Researcher: The target is the Ribonuclease P protein component from Cytophagales, the protein part of an enzyme that trims precursor tRNAs. The starting binder is a minibinder of 79 residues.
Target sequence: MTDRRYTLSKNERLCGKKNIQELFNEGSSFYFFPFKVYYSFNKNKTEGDHCALFTVPKRLFSKAVDRNLLKRKIKEAYRLNKPQFYNIPTSRPINIAYIYTARKMLNYSDIESSMIRCQKKLADNILNAQNDEEKN
Starting design: SAFERMTEYIWRRLRPRLLALLDAVDDGEESEEQQEELLAIVDNVFSLFFMLAERVAEMLAAGYTEEESEEFVDRALSQ

Predicted structure:
Amino acid sequence: MTDRRYTLSKNERLCGKKNIQELFNEGSSFYFFPFKVYYSFNKNKTEGDHCALFTVPKRLFSKAVDRNLLKRKIKEAYRLNKPQFYNIPTSRPINIAYIYTARKMLNYSDIESSMIRCQKKLADNILNAQNDEEKN
Amino acid sequence: SAFERMTEYIWRRLRPRLLALLDAVDDGEESEEQQEELLAIVDNVFSLFFMLAERVAEMLAAGYTEEESEEFVDRALSQ
């Protein structure tokens, strides 16, 4: 049985030159091993799903098969734990980039544990940013 | 910390390069090919970021100043 809360649909992929440029031009970031996380509010939408991209730099893993395996683990950890993040009320959809930074391919349980903590920190940062905006 | 300040410096130098490289990608129809190109640019810039961050960590551990480390970053990126 497919529960939409735990899937990662094509609409949830961060795609397109404009969206990616906006993320890195205006986005905020934090580090939580093994992820460097960039995020921003989507200027082009007022409704819809959050969008994410996941990268594994070639310098860290030269073989494509290793990079693809790692991306699959990261994507799975994201989709299985996203409901706790998606339940946070936001003024606009969020664009996110997860960049893997470790030289070692961590096992799934370590990746998942870190993803959960990244999603919690992201939620806290978003709530703080919206509260600061309301004060102004 | 000195290392945190240096990683911020590295990002300040690399962010404009990332944005320029992304801007150079053809504005044509969104496609899997365009997306692969965009992601490759992101991957390559962050590969350089982490390589520089690692070298700076080594320099700071060896007693180099932040100014000397910034000069290294500037030279590496001007090539």
How does the binder sit?

Modeller: Its first two helices and the loop between them cover the target. On helix 1, binder W11, L18 and L19 rest against target F24, while L22 reaches I20. In the loop, binder D27 forms a salt bridge with target K17. On helix 2, binder F46 meets target F24, Y38 and I99, and E54 pairs with R103. The structures and the outcomes alike are computer estimates, drawn from predicted interface scores; no binding has been measured.

Researcher: The first candidate is D23N, near the end of helix 1. What does D23 do there?

Modeller: Its backbone hydrogen-bonds to target K17, and its side chain hydrogen-bonds to target Q21. The edit is predicted to be harmless, with no clear gain, so the current lead stays as it was. N23 keeps the backbone bond to K17 but loses the one to Q21. Probably the surviving bond matters more, since it doesn't depend on the side chain.

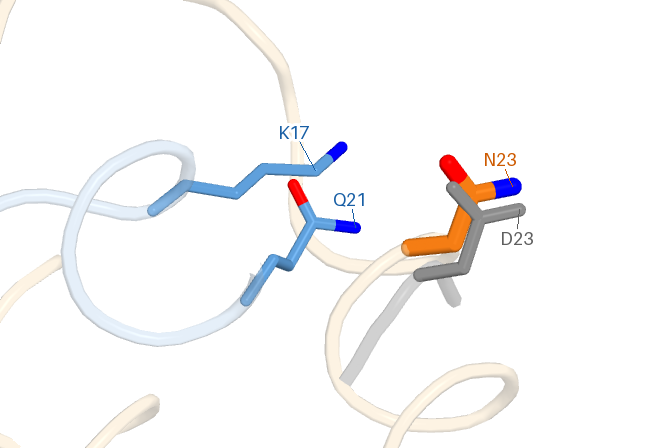
Binder D23N beside target K17 and Q21, with the old side chain gray, the new one orange and the target blue. Dashes in these pictures mark polar contacts in a single prediction; the text goes by what most predictions agree on, which may be fewer bonds.

Researcher: Next is M51D, on helix 2. M51 lies against target R59, so does a negative charge help?

Modeller: Predicted affinity stays level, and the edit is not carried forward. D51 still touches target R59 and adds a salt bridge to it. The new charge pairing perhaps only makes up for the nonpolar surface lost with methionine.

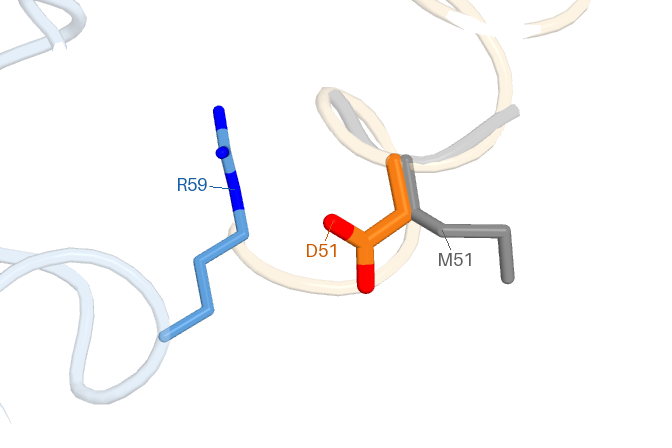
Binder M51D facing target R59.

Researcher: Then a double candidate on helix 2, Q35W/S47E. What do the two old residues hold?

Modeller: Q35 hydrogen-bonds to the backbone of target L14 and G16 and touches C15. S47 hydrogen-bonds to the backbone of target R59. Together the edits leave the modelled interface about as good as before, and the lead is unchanged. W35 lies against target R13 and C15 and keeps only the bond to L14. E47 bonds to the backbone of K58 and R59 and adds a salt bridge with R59. Gains and losses may cancel, but the pair can't show what either edit does alone.

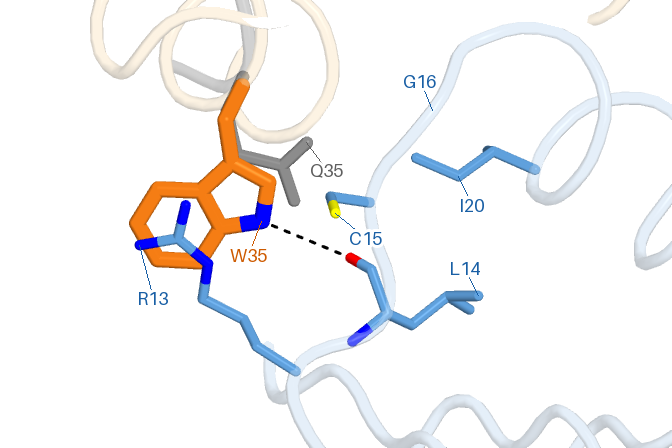
Binder Q35W near target R13, L14, C15, G16 and I20.

Researcher: L19V trims a nonpolar residue on helix 1. What does L19 touch?

Modeller: Target Q21, F24 and N25. The shorter side chain makes no clear difference to the prediction, and L19 stays in the lead. V19 keeps N25 and gains a backbone hydrogen bond to Q21, but it loses F24, and the neighboring binder R15 gives up two of its hydrogen bonds. Valine is still nonpolar, which may be why the change is tolerated.

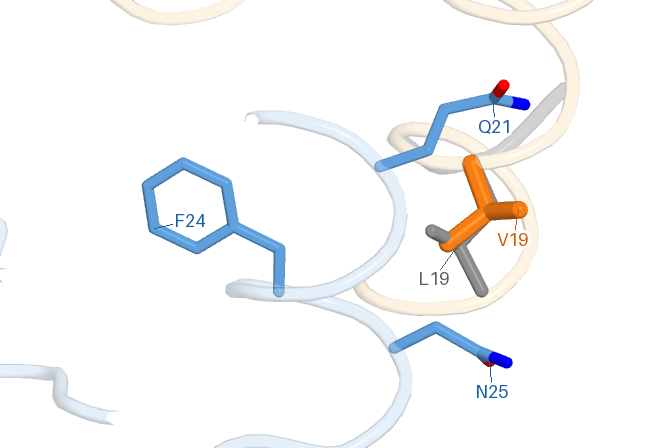
Binder L19V beside target Q21, F24 and N25.

Researcher: Another double candidate, V42I/D43N, changes neighbors on helix 2. Where do they sit?

Modeller: V42 rests against target F24, and D43 against target P57. This pair is a better predicted binder, so both edits enter the current lead. I42 now reaches target I20 as well as F24. N43 touches T55 and P57, and its side chain hydrogen-bonds to the backbone of V56 and K58. More nonpolar surface and new hydrogen bonds both fit the gain, though this candidate can't divide the credit.

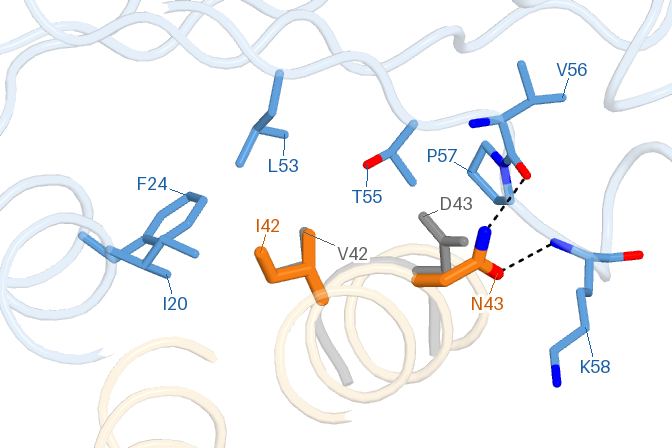
Binder V42I and D43N with target I20, F24, L53, T55, V56, P57 and K58.

Researcher: On that lead, T7Q lengthens a polar side chain near the start of helix 1. Does T7 touch the target?

Modeller: Not consistently. Nor does the edit shift the prediction, and T7 is kept. Q7 finds no lasting contact either, which is reason enough for so flat a result.

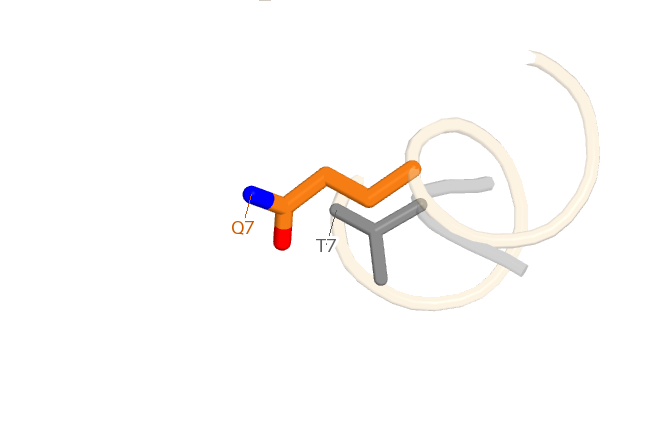
Binder T7Q, with no target residue close enough to be drawn.

Researcher: W11V replaces a large aromatic on helix 1. What would be given up?

Modeller: W11 lies against target F24 and Y38. The modelled interface deteriorates plainly, and the edit is dropped. V11 only grazes Y38 and misses F24, and binder I42 loses its contact with target I20. Valine is probably too small, and lacks the aromatic ring, to cover those two target aromatics.

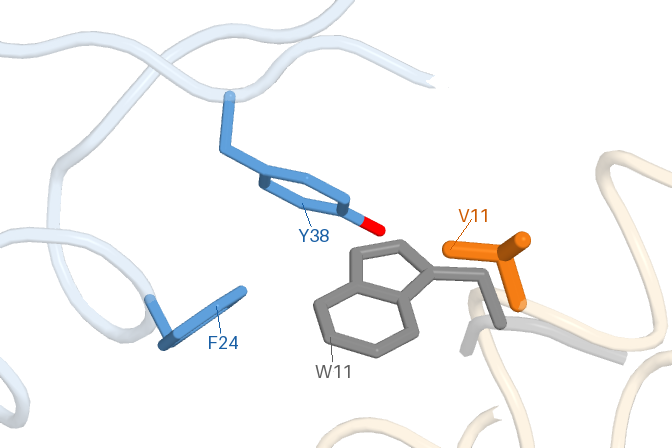
Binder W11V facing target F24 and Y38.

Researcher: At the same position, W11F keeps a ring but a smaller one. How does that compare with W11 on F24 and Y38?

Modeller: It brings a predicted gain, and F11 joins the current lead. F11 still touches both target residues. Around it, binder F3 and E4 now meet target Y31, and T7 hydrogen-bonds to K36, while S47 loses its contact with the R59 side chain. A smaller aromatic may let the start of helix 1 settle closer.

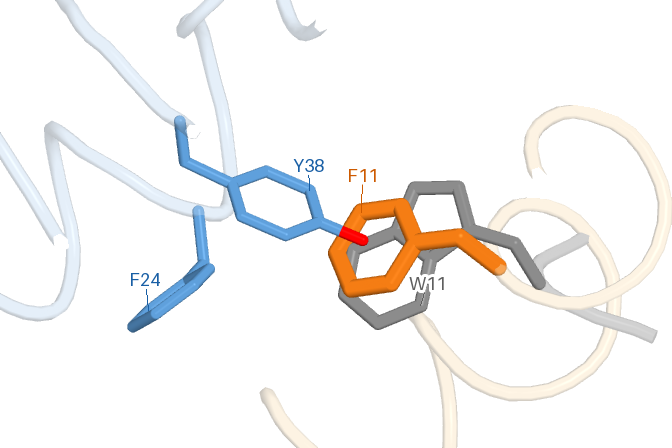
Binder W11F facing target F24 and Y38.

Researcher: M6A shortens a helix 1 residue. Does M6 meet the target?

Modeller: No, it has no lasting contact. Even so, this is a poorer predicted binder, and M6 stays. A6 touches nothing on the target either, but the contacts of binder F3 and E4 with Y31 and of T7 with K36 all disappear, while N43 gains a bond to T55. Direct contacts at position 6 don't explain the drop; methionine's nonpolar bulk may support the helix from within the binder.

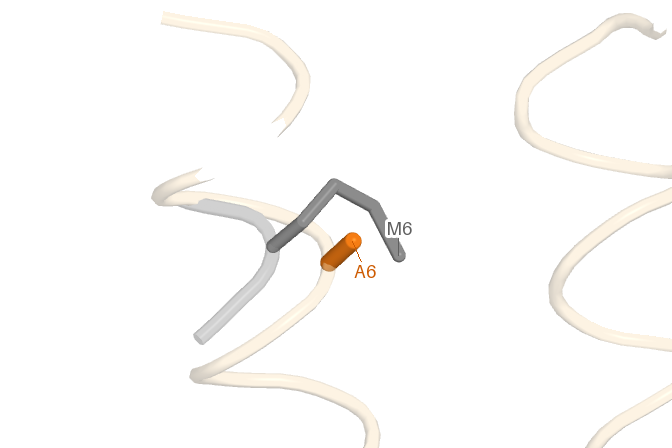
Binder M6A, with no target residue close enough to be drawn.

Researcher: V25W puts a large aromatic in the loop between the helices. What is V25's role?

Modeller: Its backbone hydrogen-bonds to target K17. Predicted affinity falls by a large margin, and the edit is rejected. W25 keeps that bond and even lies against K17, yet binder F3 and E4 lose Y31, and L19 loses F24. The likely trouble is size: so bulky a residue may push the helices out of place.

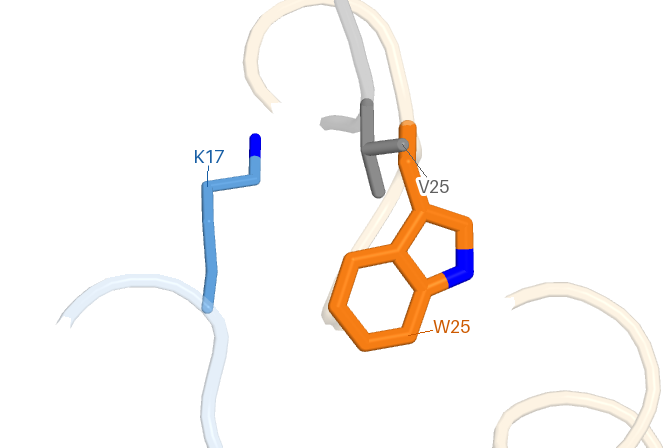
Binder V25W beside target K17.

Researcher: N43V returns to a position already edited. What does N43 hold in the current lead?

Modeller: It touches target T55 and P57 and hydrogen-bonds to the backbone of V56 and K58. The edit is predicted to be very harmful, so N43 remains. V43 touches P57 and K58 but forms neither hydrogen bond, and binder I42 loses T55. A nonpolar side chain can't replace asparagine's hydrogen bonds, the likeliest reason for the fall.

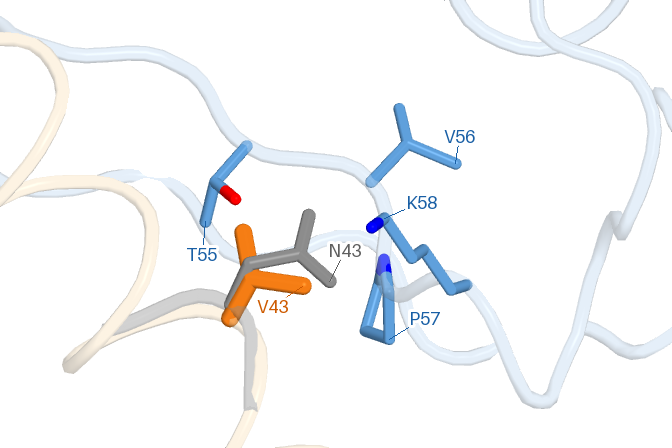
Binder N43V with target T55, V56, P57 and K58.

Researcher: L19K/Q35S changes one residue on each helix. What is at stake?

Modeller: L19 rests against target F24 and N25; Q35 bonds to the backbone of L14 and G16 and touches C15. There is a large predicted loss, and neither edit is kept. K19 retains only N25, S35 just brushes C15, and the contacts with target Y31 and K36 near the start of helix 1 vanish. A charge facing F24 and a side chain too short to replace glutamine could both contribute, but their shares can't be separated.

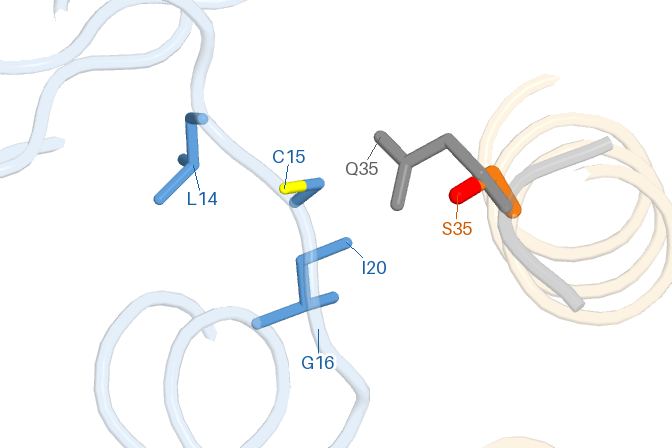
Binder Q35S near target L14, C15, G16 and I20.

Researcher: F3R swaps an aromatic for a positive charge at the start of helix 1. What does F3 touch?

Modeller: Target Y31. The arginine makes a poorer predicted binder, and F3 stays. R3 has no lasting contact, while binder E4 loses Y31, T7 loses K36 and F11 loses F24. New contacts on helix 2, including F50 with P57, don't offset this. Arginine probably can't stand in for the nonpolar ring beside Y31.

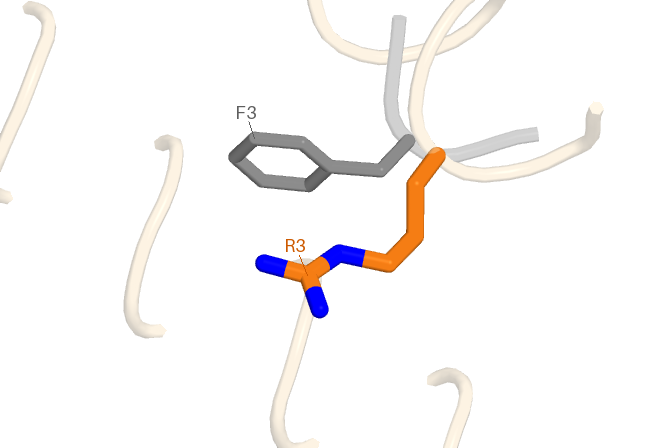
Binder F3R, with the old binder laid onto the new pose and no target residue close enough to be drawn.

Researcher: R15N shortens a charged side chain in the middle of helix 1. How firmly is R15 engaged?

Modeller: Only lightly in the current lead, at the edge of target F24 and N25. The modelled interface still gets worse, and R15 is retained. N15 just grazes F24, and the contacts with Y31 and the T7 bond to K36 are lost, though F11 gains K36. Asparagine's shorter reach may matter, but such thin contacts don't fully explain the drop.

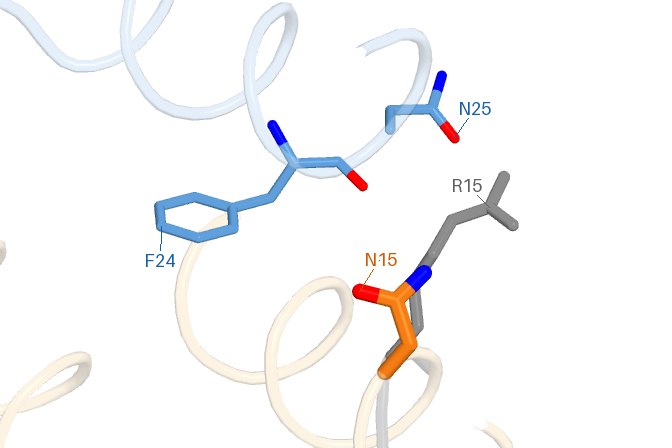
Binder R15N near target F24 and N25.

Researcher: S47L puts a nonpolar residue on helix 2. What does S47 contribute?

Modeller: Hydrogen bonds to the backbone of target K58 and R59. Predicted affinity falls, and the serine stays. L47 lies against R59 and L60 instead, and binder I42 loses I20 and T55. Leucine's side chain can't hydrogen-bond, which probably outweighs its added surface.

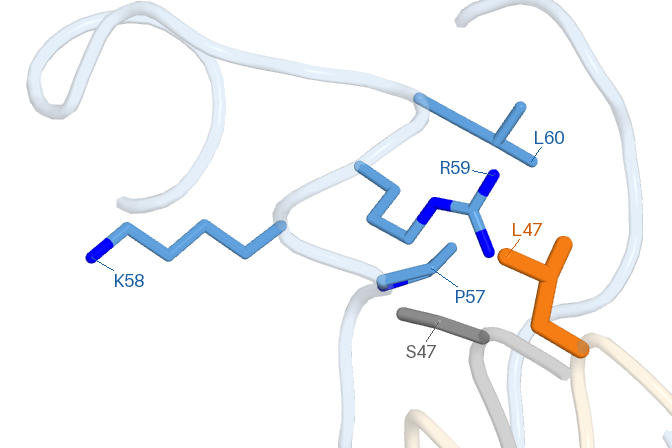
Binder S47L with target P57, K58, R59 and L60.

Researcher: F50V cuts an aromatic down to a small nonpolar residue on helix 2. What does F50 cover?

Modeller: Target L60, T101, A102 and R103. The smaller residue is a better predicted binder and enters the lead. V50 keeps L60 and T101, trades A102 and R103 for P57 and R59, and binder S47 now touches the R59 side chain too. Less bulk may let this part of helix 2 fit more closely.

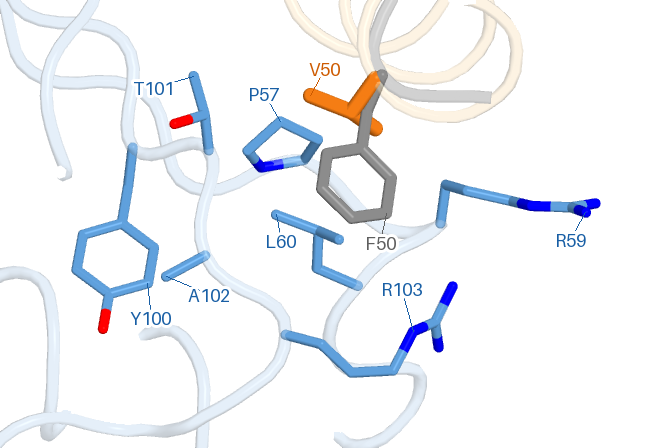
Binder F50V with target P57, R59, L60, Y100, T101, A102 and R103.

Researcher: Which design is best overall, and what does it carry?

Modeller: The best is the lead with V42I/D43N, W11F and F50V, predicted to be far better than the start.
Final design: SAFERMTEYIFRRLRPRLLALLDAVDDGEESEEQQEELLAIINNVFSLFVMLAERVAEMLAAGYTEEESEEFVDRALSQ

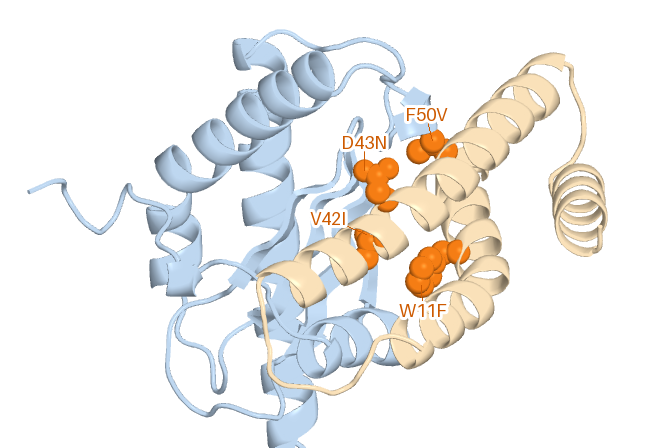
The whole final complex, with the target pale blue, the binder pale orange and the side chains that differ from the start as orange spheres.

Researcher: So what does this target want from a binder?

Modeller: The predictions favor a nonpolar center around target I20, F24, Y38 and I99, covered by binder L18, L22, I42 and F46, with an aromatic at 11, where phenylalanine does better than tryptophan and valine does worse. Position 19 tolerates leucine or valine; lysine is suspect, but was tried only alongside Q35S.

Along target V56 to R59, they favor side chains that hydrogen-bond to the backbone. N43 is far better than valine there, though its gain over aspartate came together with V42I. S47 is better than leucine, and glutamate seems tolerable, if only judged beside Q35W. At 50, small and nonpolar wins over phenylalanine.

At the start of helix 1, F3 suits target Y31 better than arginine does, and M6 and R15 are worth keeping even though their own contacts explain little. T7Q looked harmless, but before T7 had its bond to K36.

Near target K17, D27 offers a fitting negative charge, and tryptophan at 25 is best avoided. D23N and M51D change little. One untested concern remains: binder R55 sits close to target R59, and like charges repel.